The target is oxidized purine nucleoside triphosphate hydrolase.

Target sequence: MIEAVVVHIVQGNKILLHYKKRGHGAGKWNGLGGKIENGENPEECAKREAKEEMHADITNLKKIGIIKFYDVNNEDWTVYVFRAELLGEPEESEESIPKWFFLRDIPYENMWEDDKYWLPLVINNINFSAEFWFEGENMKKFKIEAWK

Starting nanobody, numbered sequentially along the chain: EVQLVESGGGLVQPGGSLRLSCAASGRTSSLSAMAWFRQAPGQEREFVAGISVNLGITLYADSVRGRFTNSRDNSKNTLYLQMNSLRAEDTAVYYCAAEKSSSIVLDSDSNEFDYWGQGTLVTVSS

Backbone model:
Amino acid sequence: MIEAVVVHIVQGNKILLHYKKRGHGAGKWNGLGGKIENGENPEECAKREAKEEMHADITNLKKIGIIKFYDVNNEDWTVYVFRAELLGEPEESEESIPKWFFLRDIPYENMWEDDKYWLPLVINNINFSAEFWFEGENMKKFKIEAWK
Amino acid sequence: EVQLVESGGGLVQPGGSLRLSCAASGRTSSLSAMAWFRQAPGQEREFVAGISVNLGITLYADSVRGRFTNSRDNSKNTLYLQMNSLRAEDTAVYYCAAEKSSSIVLDSDSNEFDYWGQGTLVTVSS
Repeated sequence: MIEAVVVHIVQGNKILLHYKKRGHGAGKWNGLGGKIENGENPEECAKREAKEEMHADITNLKKIGIIKFYDVNNEDWTVYVFRAELLGEPEESEESIPKWFFLRDIPYENMWEDDKYWLPLVINNINFSAEFWFEGENMKKFKIEAWK
Repeated sequence: EVQLVESGGGLVQPGGSLRLSCAASGRTSSLSAMAWFRQAPGQEREFVAGISVNLGITLYADSVRGRFTNSRDNSKNTLYLQMNSLRAEDTAVYYCAAEKSSSIVLDSDSNEFDYWGQGTLVTVSS
């Protein structure tokens, strides 16, 4: 079981996304985040990843969702999804390039396939729990529960 | 008891549009989710679009995103699927489905849905 976080910063009609230069998801746009390290909780991980990836702090973290990924050939993942506020300005790092997108212009075709199913819930500030079943890169099933 | 009745299917040329309707009747007040599924000959039934009844949030299969719009008229207990820019691969029998749950559910697994309509055929052919 791999545990990770993803953090989305939504301000007005824009969302901050990160183009991953290397590692998991290289070549895709994603939220801020990474794997949880020994001894840290999801919030601590989220704050550490913000400093590492964009050299900025985040505040007002809300755990808005949890996603479980099941894959026939790979280890399962649990991802804690946060909504947060940015303190200061994001900077490019060795890991990623930050960019603001208008909500209508979110580049879903250059993101993980599942994002289009749950990111709208984050944007609308709706709590959720989701499960996705993959076979390789192909999504086979999903189930999403949502509540205010 | 919930009954679902689809309508609006037909023959249309590629690039054309159709609007499907699903009228729900009976004890509809506890429905949590509704969805459209479709099944082409020789294929498994596949998820097309879903809607959470209480939140009005819709989600779409990748193959129809940007071309299809799912909406619901709560006053008429009717689910609509507006299908634009139709392609030959959209040819299928389209089914309306519904389920009851204590939570808001958007689900791609047809086995999770309690109520089904009889289906309406959409044929996209020149």

Every structure here is computed, and every verdict on binding comes from a prediction of the interface rather than a measurement.

D107F: keep or toss, binding-wise? The binder's Asp107, in CDR3, rests against Lys143 on a strand of the target. Toss; predicted binding worsens sharply. The variant cannot be placed on the target with confidence, so its contacts are unknown. The edit removes a negative charge beside a lysine and adds a large ring, and either could be costly. The starting design remains the reference, the best so far and the base for the next edit.

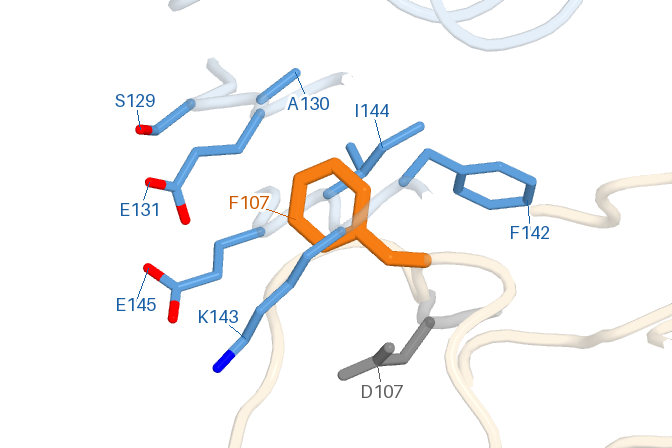
D107F overlaid on the earlier design's pose near target Phe142, Lys143 and Ile144, with the old side chain gray, the new one orange and target residues blue. Dashes in these pictures mark polar contacts in a single prediction; some don't hold up in repeat predictions, and the text doesn't count them.

What happens to affinity when I57L+S108F is introduced? In CDR2, Ile57 touches the target's Leu121 and Ile126. In CDR3, Ser108 lies against target Phe142 and hydrogen bonds to its backbone through both main chain and side chain. Predicted affinity falls steeply, and no reliable binding position emerges. Phenylalanine cannot supply serine's hydroxyl bond and needs much more room, which makes it a suspect, but the two edits cannot be judged separately here.

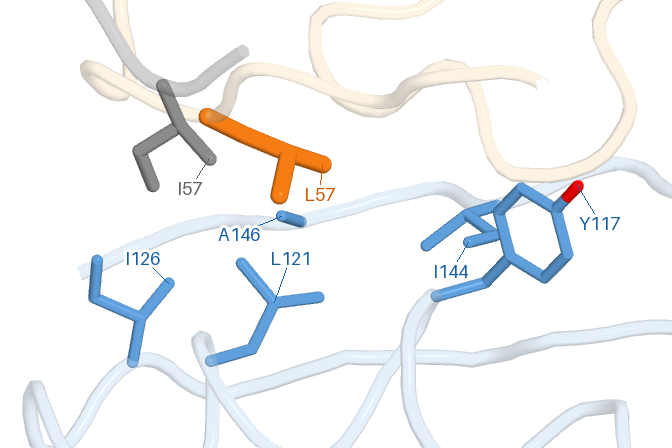
I57L overlaid on the earlier design's pose, with target Tyr117, Leu121 and Ile126.

Would I57V make the binder better? This edit takes one carbon off the CDR2 side chain that bridges the target's Leu121 and Ile126. Probably not; predicted binding looks about the same. Val57 still meets Leu121 but no longer reaches Ile126, which suggests that a shorter hydrophobic residue does enough here. The reference keeps its isoleucine.

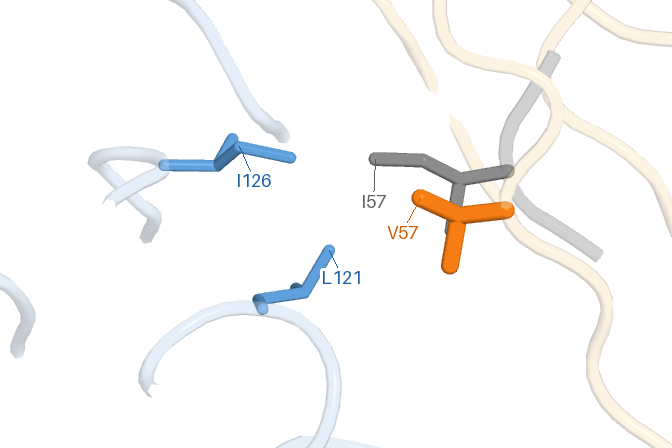
I57V beside target Leu121 and Ile126.

Does L59D improve complementarity at the interface? The binder's Leu59, also in CDR2, sits against Tyr117 on a target helix. No, predicted binding worsens, and the model is unsure where the variant docks. Leucine offers a greasy surface to the tyrosine ring, whereas aspartate probably has to shed water there without finding a positive partner in return.

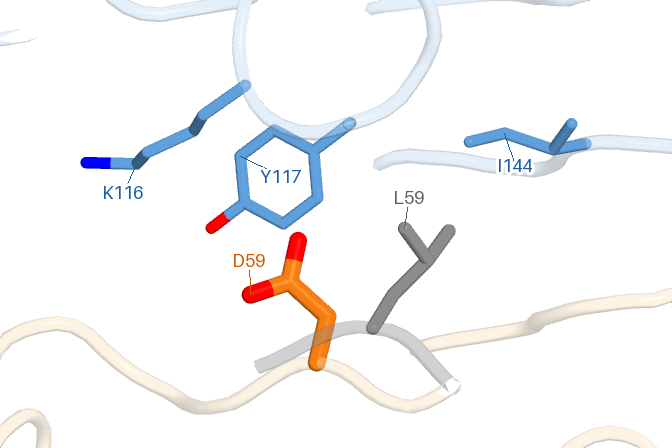
L59D near target Lys116, Tyr117 and Ile144.

Would you keep the S108D variant or drop it? It replaces the CDR3 serine whose side chain and main chain both bond to the backbone of target Phe142. Drop it; binding is predicted to suffer badly, and the complex has no dependable geometry. The target's Lys141 might make an acid look attractive, but serine can donate a hydrogen bond from its side chain and charged aspartate cannot. That difference, along with the added bulk, may explain the loss.

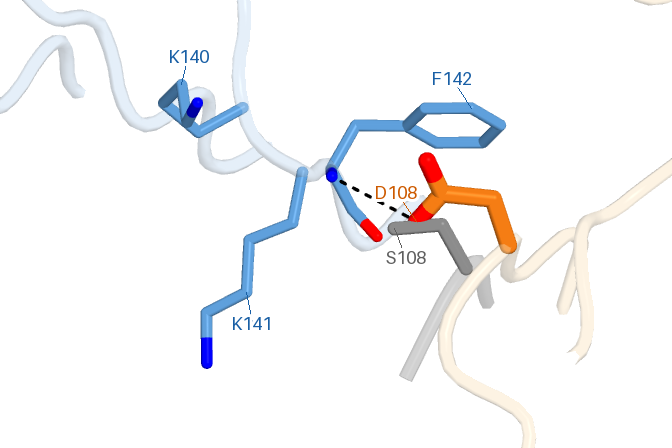
S108D near target Lys140, Lys141 and Phe142.

Is the L106F variant predicted to bind more strongly? Leu106, in CDR3, holds the target through a main-chain hydrogen bond with Ile144. Yes, it appears to bind more strongly. Phe106 keeps that bond and adds side-chain contact with target Phe142 and Ile144, so the ring probably covers hydrophobic surface that leucine left unused.

Other binder residues adjust as well. Ser103 meets target Glu145, Ile104 meets Lys143, and Leu55 trades Ile126 for Ala146. L106F is carried forward as the new reference.

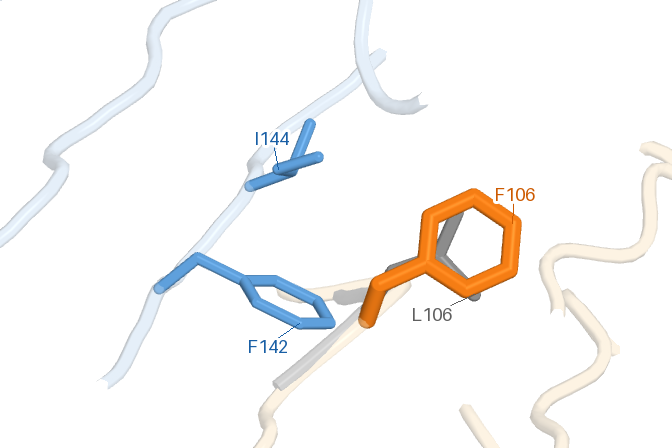
L106F beside target Phe142 and Ile144.

F106Y+S108G: keep or toss? The binder's Phe106 lies across target Phe142 and Ile144, while Ser108 bonds to the Phe142 backbone. Toss; predicted binding is far worse, with no trustworthy placement. Tyrosine brings a hydroxyl to a hydrophobic patch, while glycine removes a bonding hydroxyl and makes the loop more flexible. Either could be responsible.

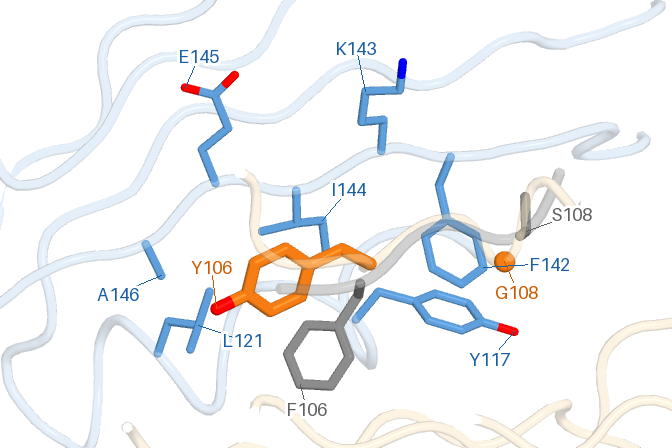
F106Y+S108G overlaid on the earlier design's pose, with target Phe142, Lys143 and Ile144.

What happens to affinity with I104Y+S108V? In the reference, CDR3's Ile104 touches the target's Lys143 and Glu145, and Ser108 still holds Phe142. Computed affinity drops a long way, and again the docking is too uncertain to read. Valine is only a little larger than serine but has no hydroxyl, and tyrosine may crowd position 104. The result fits a need for serine at 108 without isolating it.

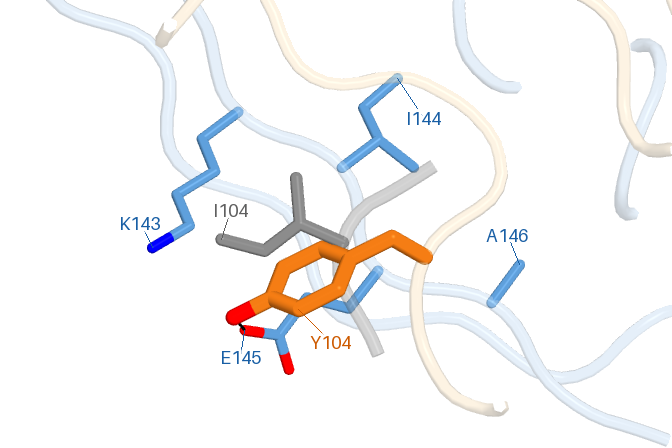
I104Y along the target strand from Lys143 to Ala146.

Would F106M make the binder better? It puts a flexible chain in place of the ring that covers target Phe142 and Ile144. Probably not; the prediction looks worse. Met106 reaches both residues and keeps the main-chain bond to Ile144. Elsewhere, though, the binder's Val105 loses touch with target Ile144 and Glu145, and its Asp109 loses a salt bridge to Lys141. A flat, rigid ring may seat the whole loop better than methionine can.

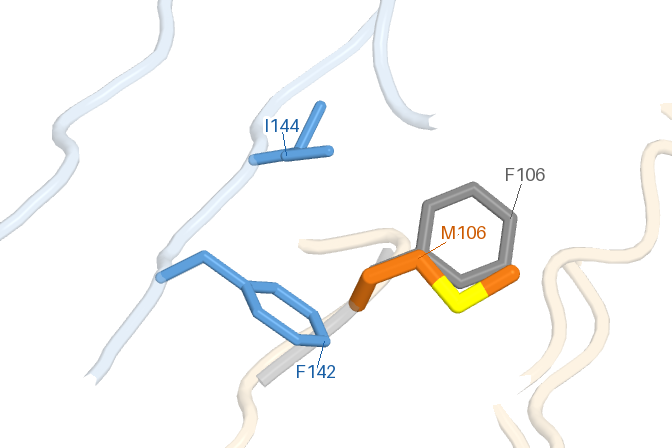
F106M beside target Phe142 and Ile144.

Does L55Y improve the fit to the target? Leu55, in CDR2, contacts Ala146 and Lys148 at the target's C-terminal end. No, modelled binding worsens. Tyr55 keeps Lys148 but loses Ala146. CDR3 shifts too: Ser103 gives up its contact with target Glu145 and its main-chain bond to Ala146, while Ile104 takes over that bond and leaves Lys143. The larger ring may not fit where leucine does.

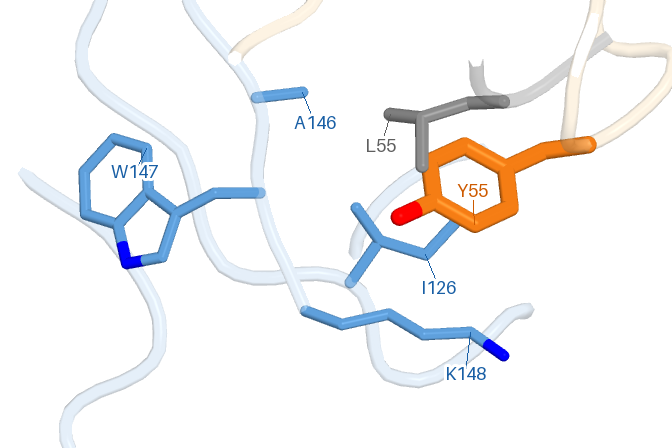
L55Y near target Ile126, Ala146, Trp147 and Lys148.

Would you keep F106E or drop it? Here a charged side chain replaces the binder's ring on target Phe142 and Ile144, at a position that also bonds to the Ile144 backbone. Drop it; predicted binding suffers heavily. The nanobody docks differently, with Glu106 only grazing target Asn124. Burying a carboxylate against two hydrophobic residues is probably too costly for the original arrangement to survive.

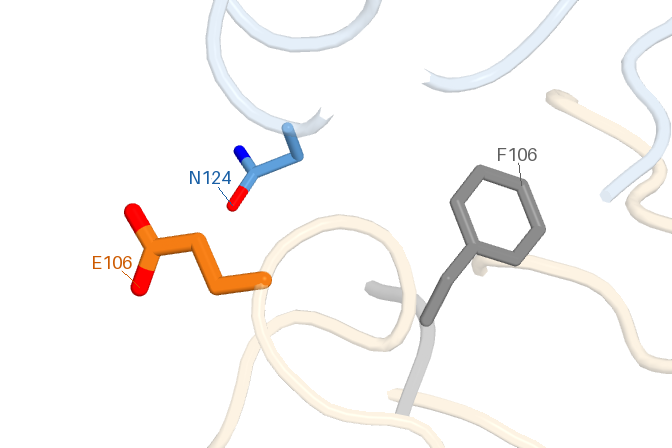
F106E near target Asn124, with the earlier binder overlaid on the variant's pose.

Is the S103T+D107S variant predicted to bind more strongly? In CDR3, Ser103 touches target Glu145 and makes a main-chain bond with Ala146, while Asp107 leans on Lys143. Yes, it appears to bind more strongly. Thr103 now contacts target Trp147, and the bond to Ala146 passes to the binder's Ile104. Ser107 stays against Lys143 and adds a hydrogen bond to the Phe142 backbone. The binder's Glu112 also reaches Lys143, although Leu55 loses Ala146 and Ile104 loses Lys143 and Glu145.

Threonine's methyl group may suit the tryptophan, and a small, neutral serine may leave room for Glu112 to pair with the lysine. Neither edit can take the credit alone, but a negative charge at 107 is evidently not required. Both join the reference.

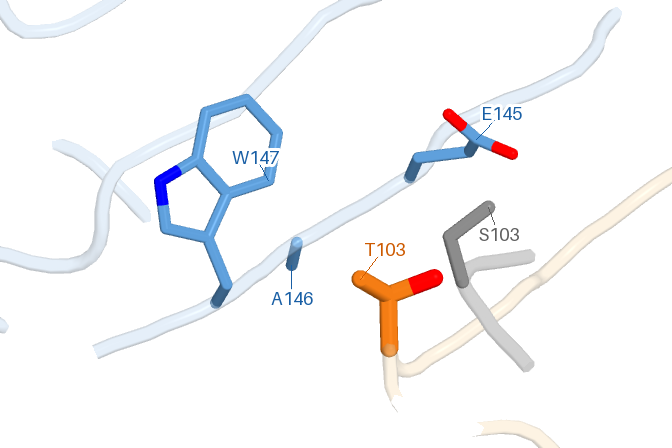
S103T beside target Glu145, Ala146 and Trp147.

I57L+S107W: keep or toss? The binder's Ile57 spans target Leu121 and Ile126, and Ser107 bonds to the Phe142 backbone while touching Lys143. Toss; computed binding is much worse. Leu57 retains only Ile126. Trp107 still touches Lys143, but the hydrogen bond is gone, as is the salt bridge from the binder's Glu112 to that lysine. Together with D107F, this suggests that large rings are unwelcome at 107, though I57L may share the blame.

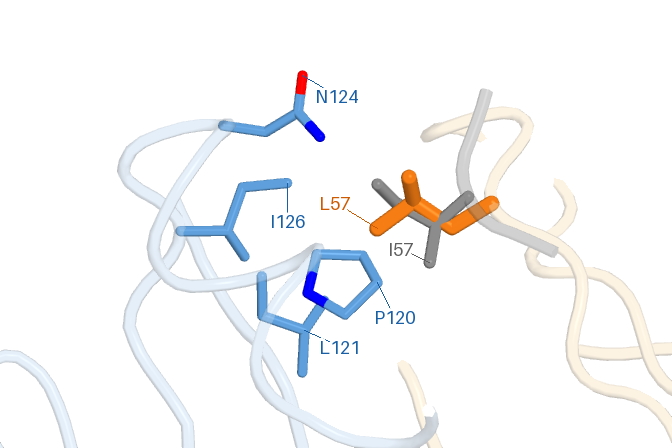
I57L near target Pro120, Leu121, Asn124 and Ile126.

What happens to affinity when I57T+I104F goes in? Ile57 sits on the target's Leu121 and Ile126, and Ile104 both touches Ala146 and bonds to its backbone. Predicted affinity falls sharply. Thr57 only brushes its two neighbours, while Phe104 preserves the contacts with Ala146. Threonine is about the size of the tolerated valine, so its polarity could be the problem. The ring at 104 could also impose strain that the contacts do not reveal.

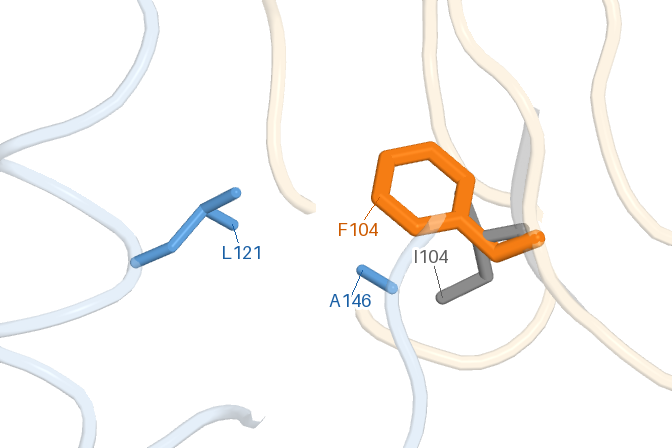
I104F near target Leu121 and Ala146.

Would I104V make the binder better? It shortens the CDR3 side chain that rests on target Ala146, at a position that also bonds to that residue's backbone. Probably, yes; predicted binding improves. Val104 keeps both interactions, and the binder's Leu55 regains contact with Ala146. The smaller side chain may let CDR2 and CDR3 settle around the alanine together. The edit is kept.

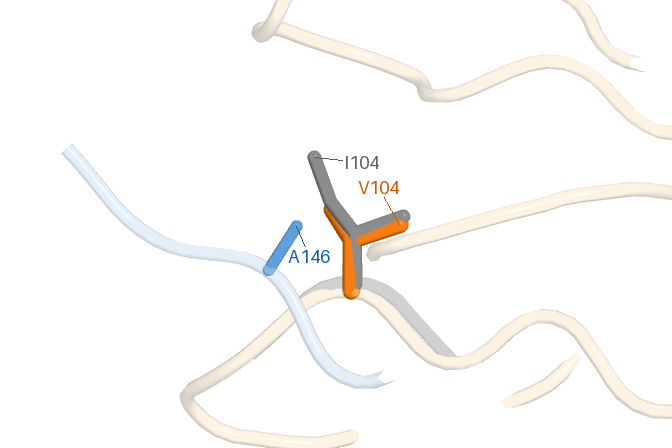
I104V beside target Ala146.

The best design overall carries S103T+I104V+L106F+D107S. It is predicted to bind far better than the starting nanobody, with a confidently modelled interface.

Final sequence: EVQLVESGGGLVQPGGSLRLSCAASGRTSSLSAMAWFRQAPGQEREFVAGISVNLGITLYADSVRGRFTNSRDNSKNTLYLQMNSLRAEDTAVYYCAAEKSSTVVFSSDSNEFDYWGQGTLVTVSS

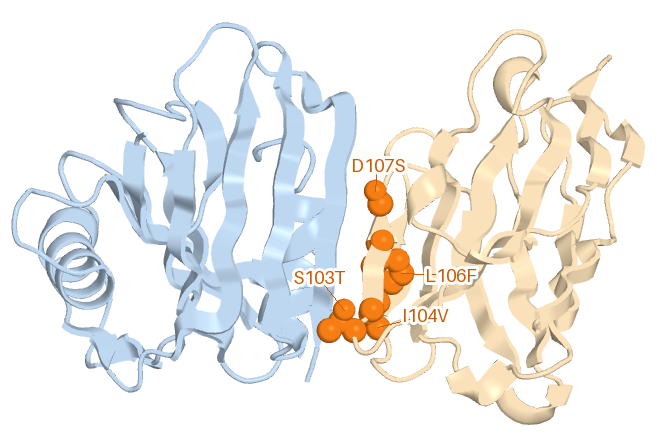
The whole final complex, with the target pale blue, the binder pale orange and side chains that differ from the start shown as orange spheres.

The predictions favor a binder that lays CDR3 along the target strand from Phe142 to Trp147, with main-chain bonds from binder positions 108, 106 and 104 to target Phe142, Ile144 and Ala146. Position 106 does best with phenylalanine, although its side-chain contacts do not show in the final model, and 104 does best with compact valine. Small hydroxyl-bearing residues suit the rest: threonine at 103, beside the target's Glu145 and Trp147, and serines at 107 and 108, bonding to the Phe142 backbone.

In CDR2, the predictions favor aliphatic side chains: Leu55 against target Ile126, Ala146 and Lys148, isoleucine or valine at 57 against Leu121, and Leu59 against Tyr117. The binder's Phe47 adds contact with target Phe142, and its Asp62 and Glu112 form salt bridges with Lys116 and Lys143. Those three positions were never varied.

The edits to avoid, on these predictions, are acids at binder positions 59, 106 and 108, methionine at 106, and large rings at 55 and 107. Rings at 104, leucine or threonine at 57, and the other replacements for Ser108 also look risky, but they were only tried alongside a second edit.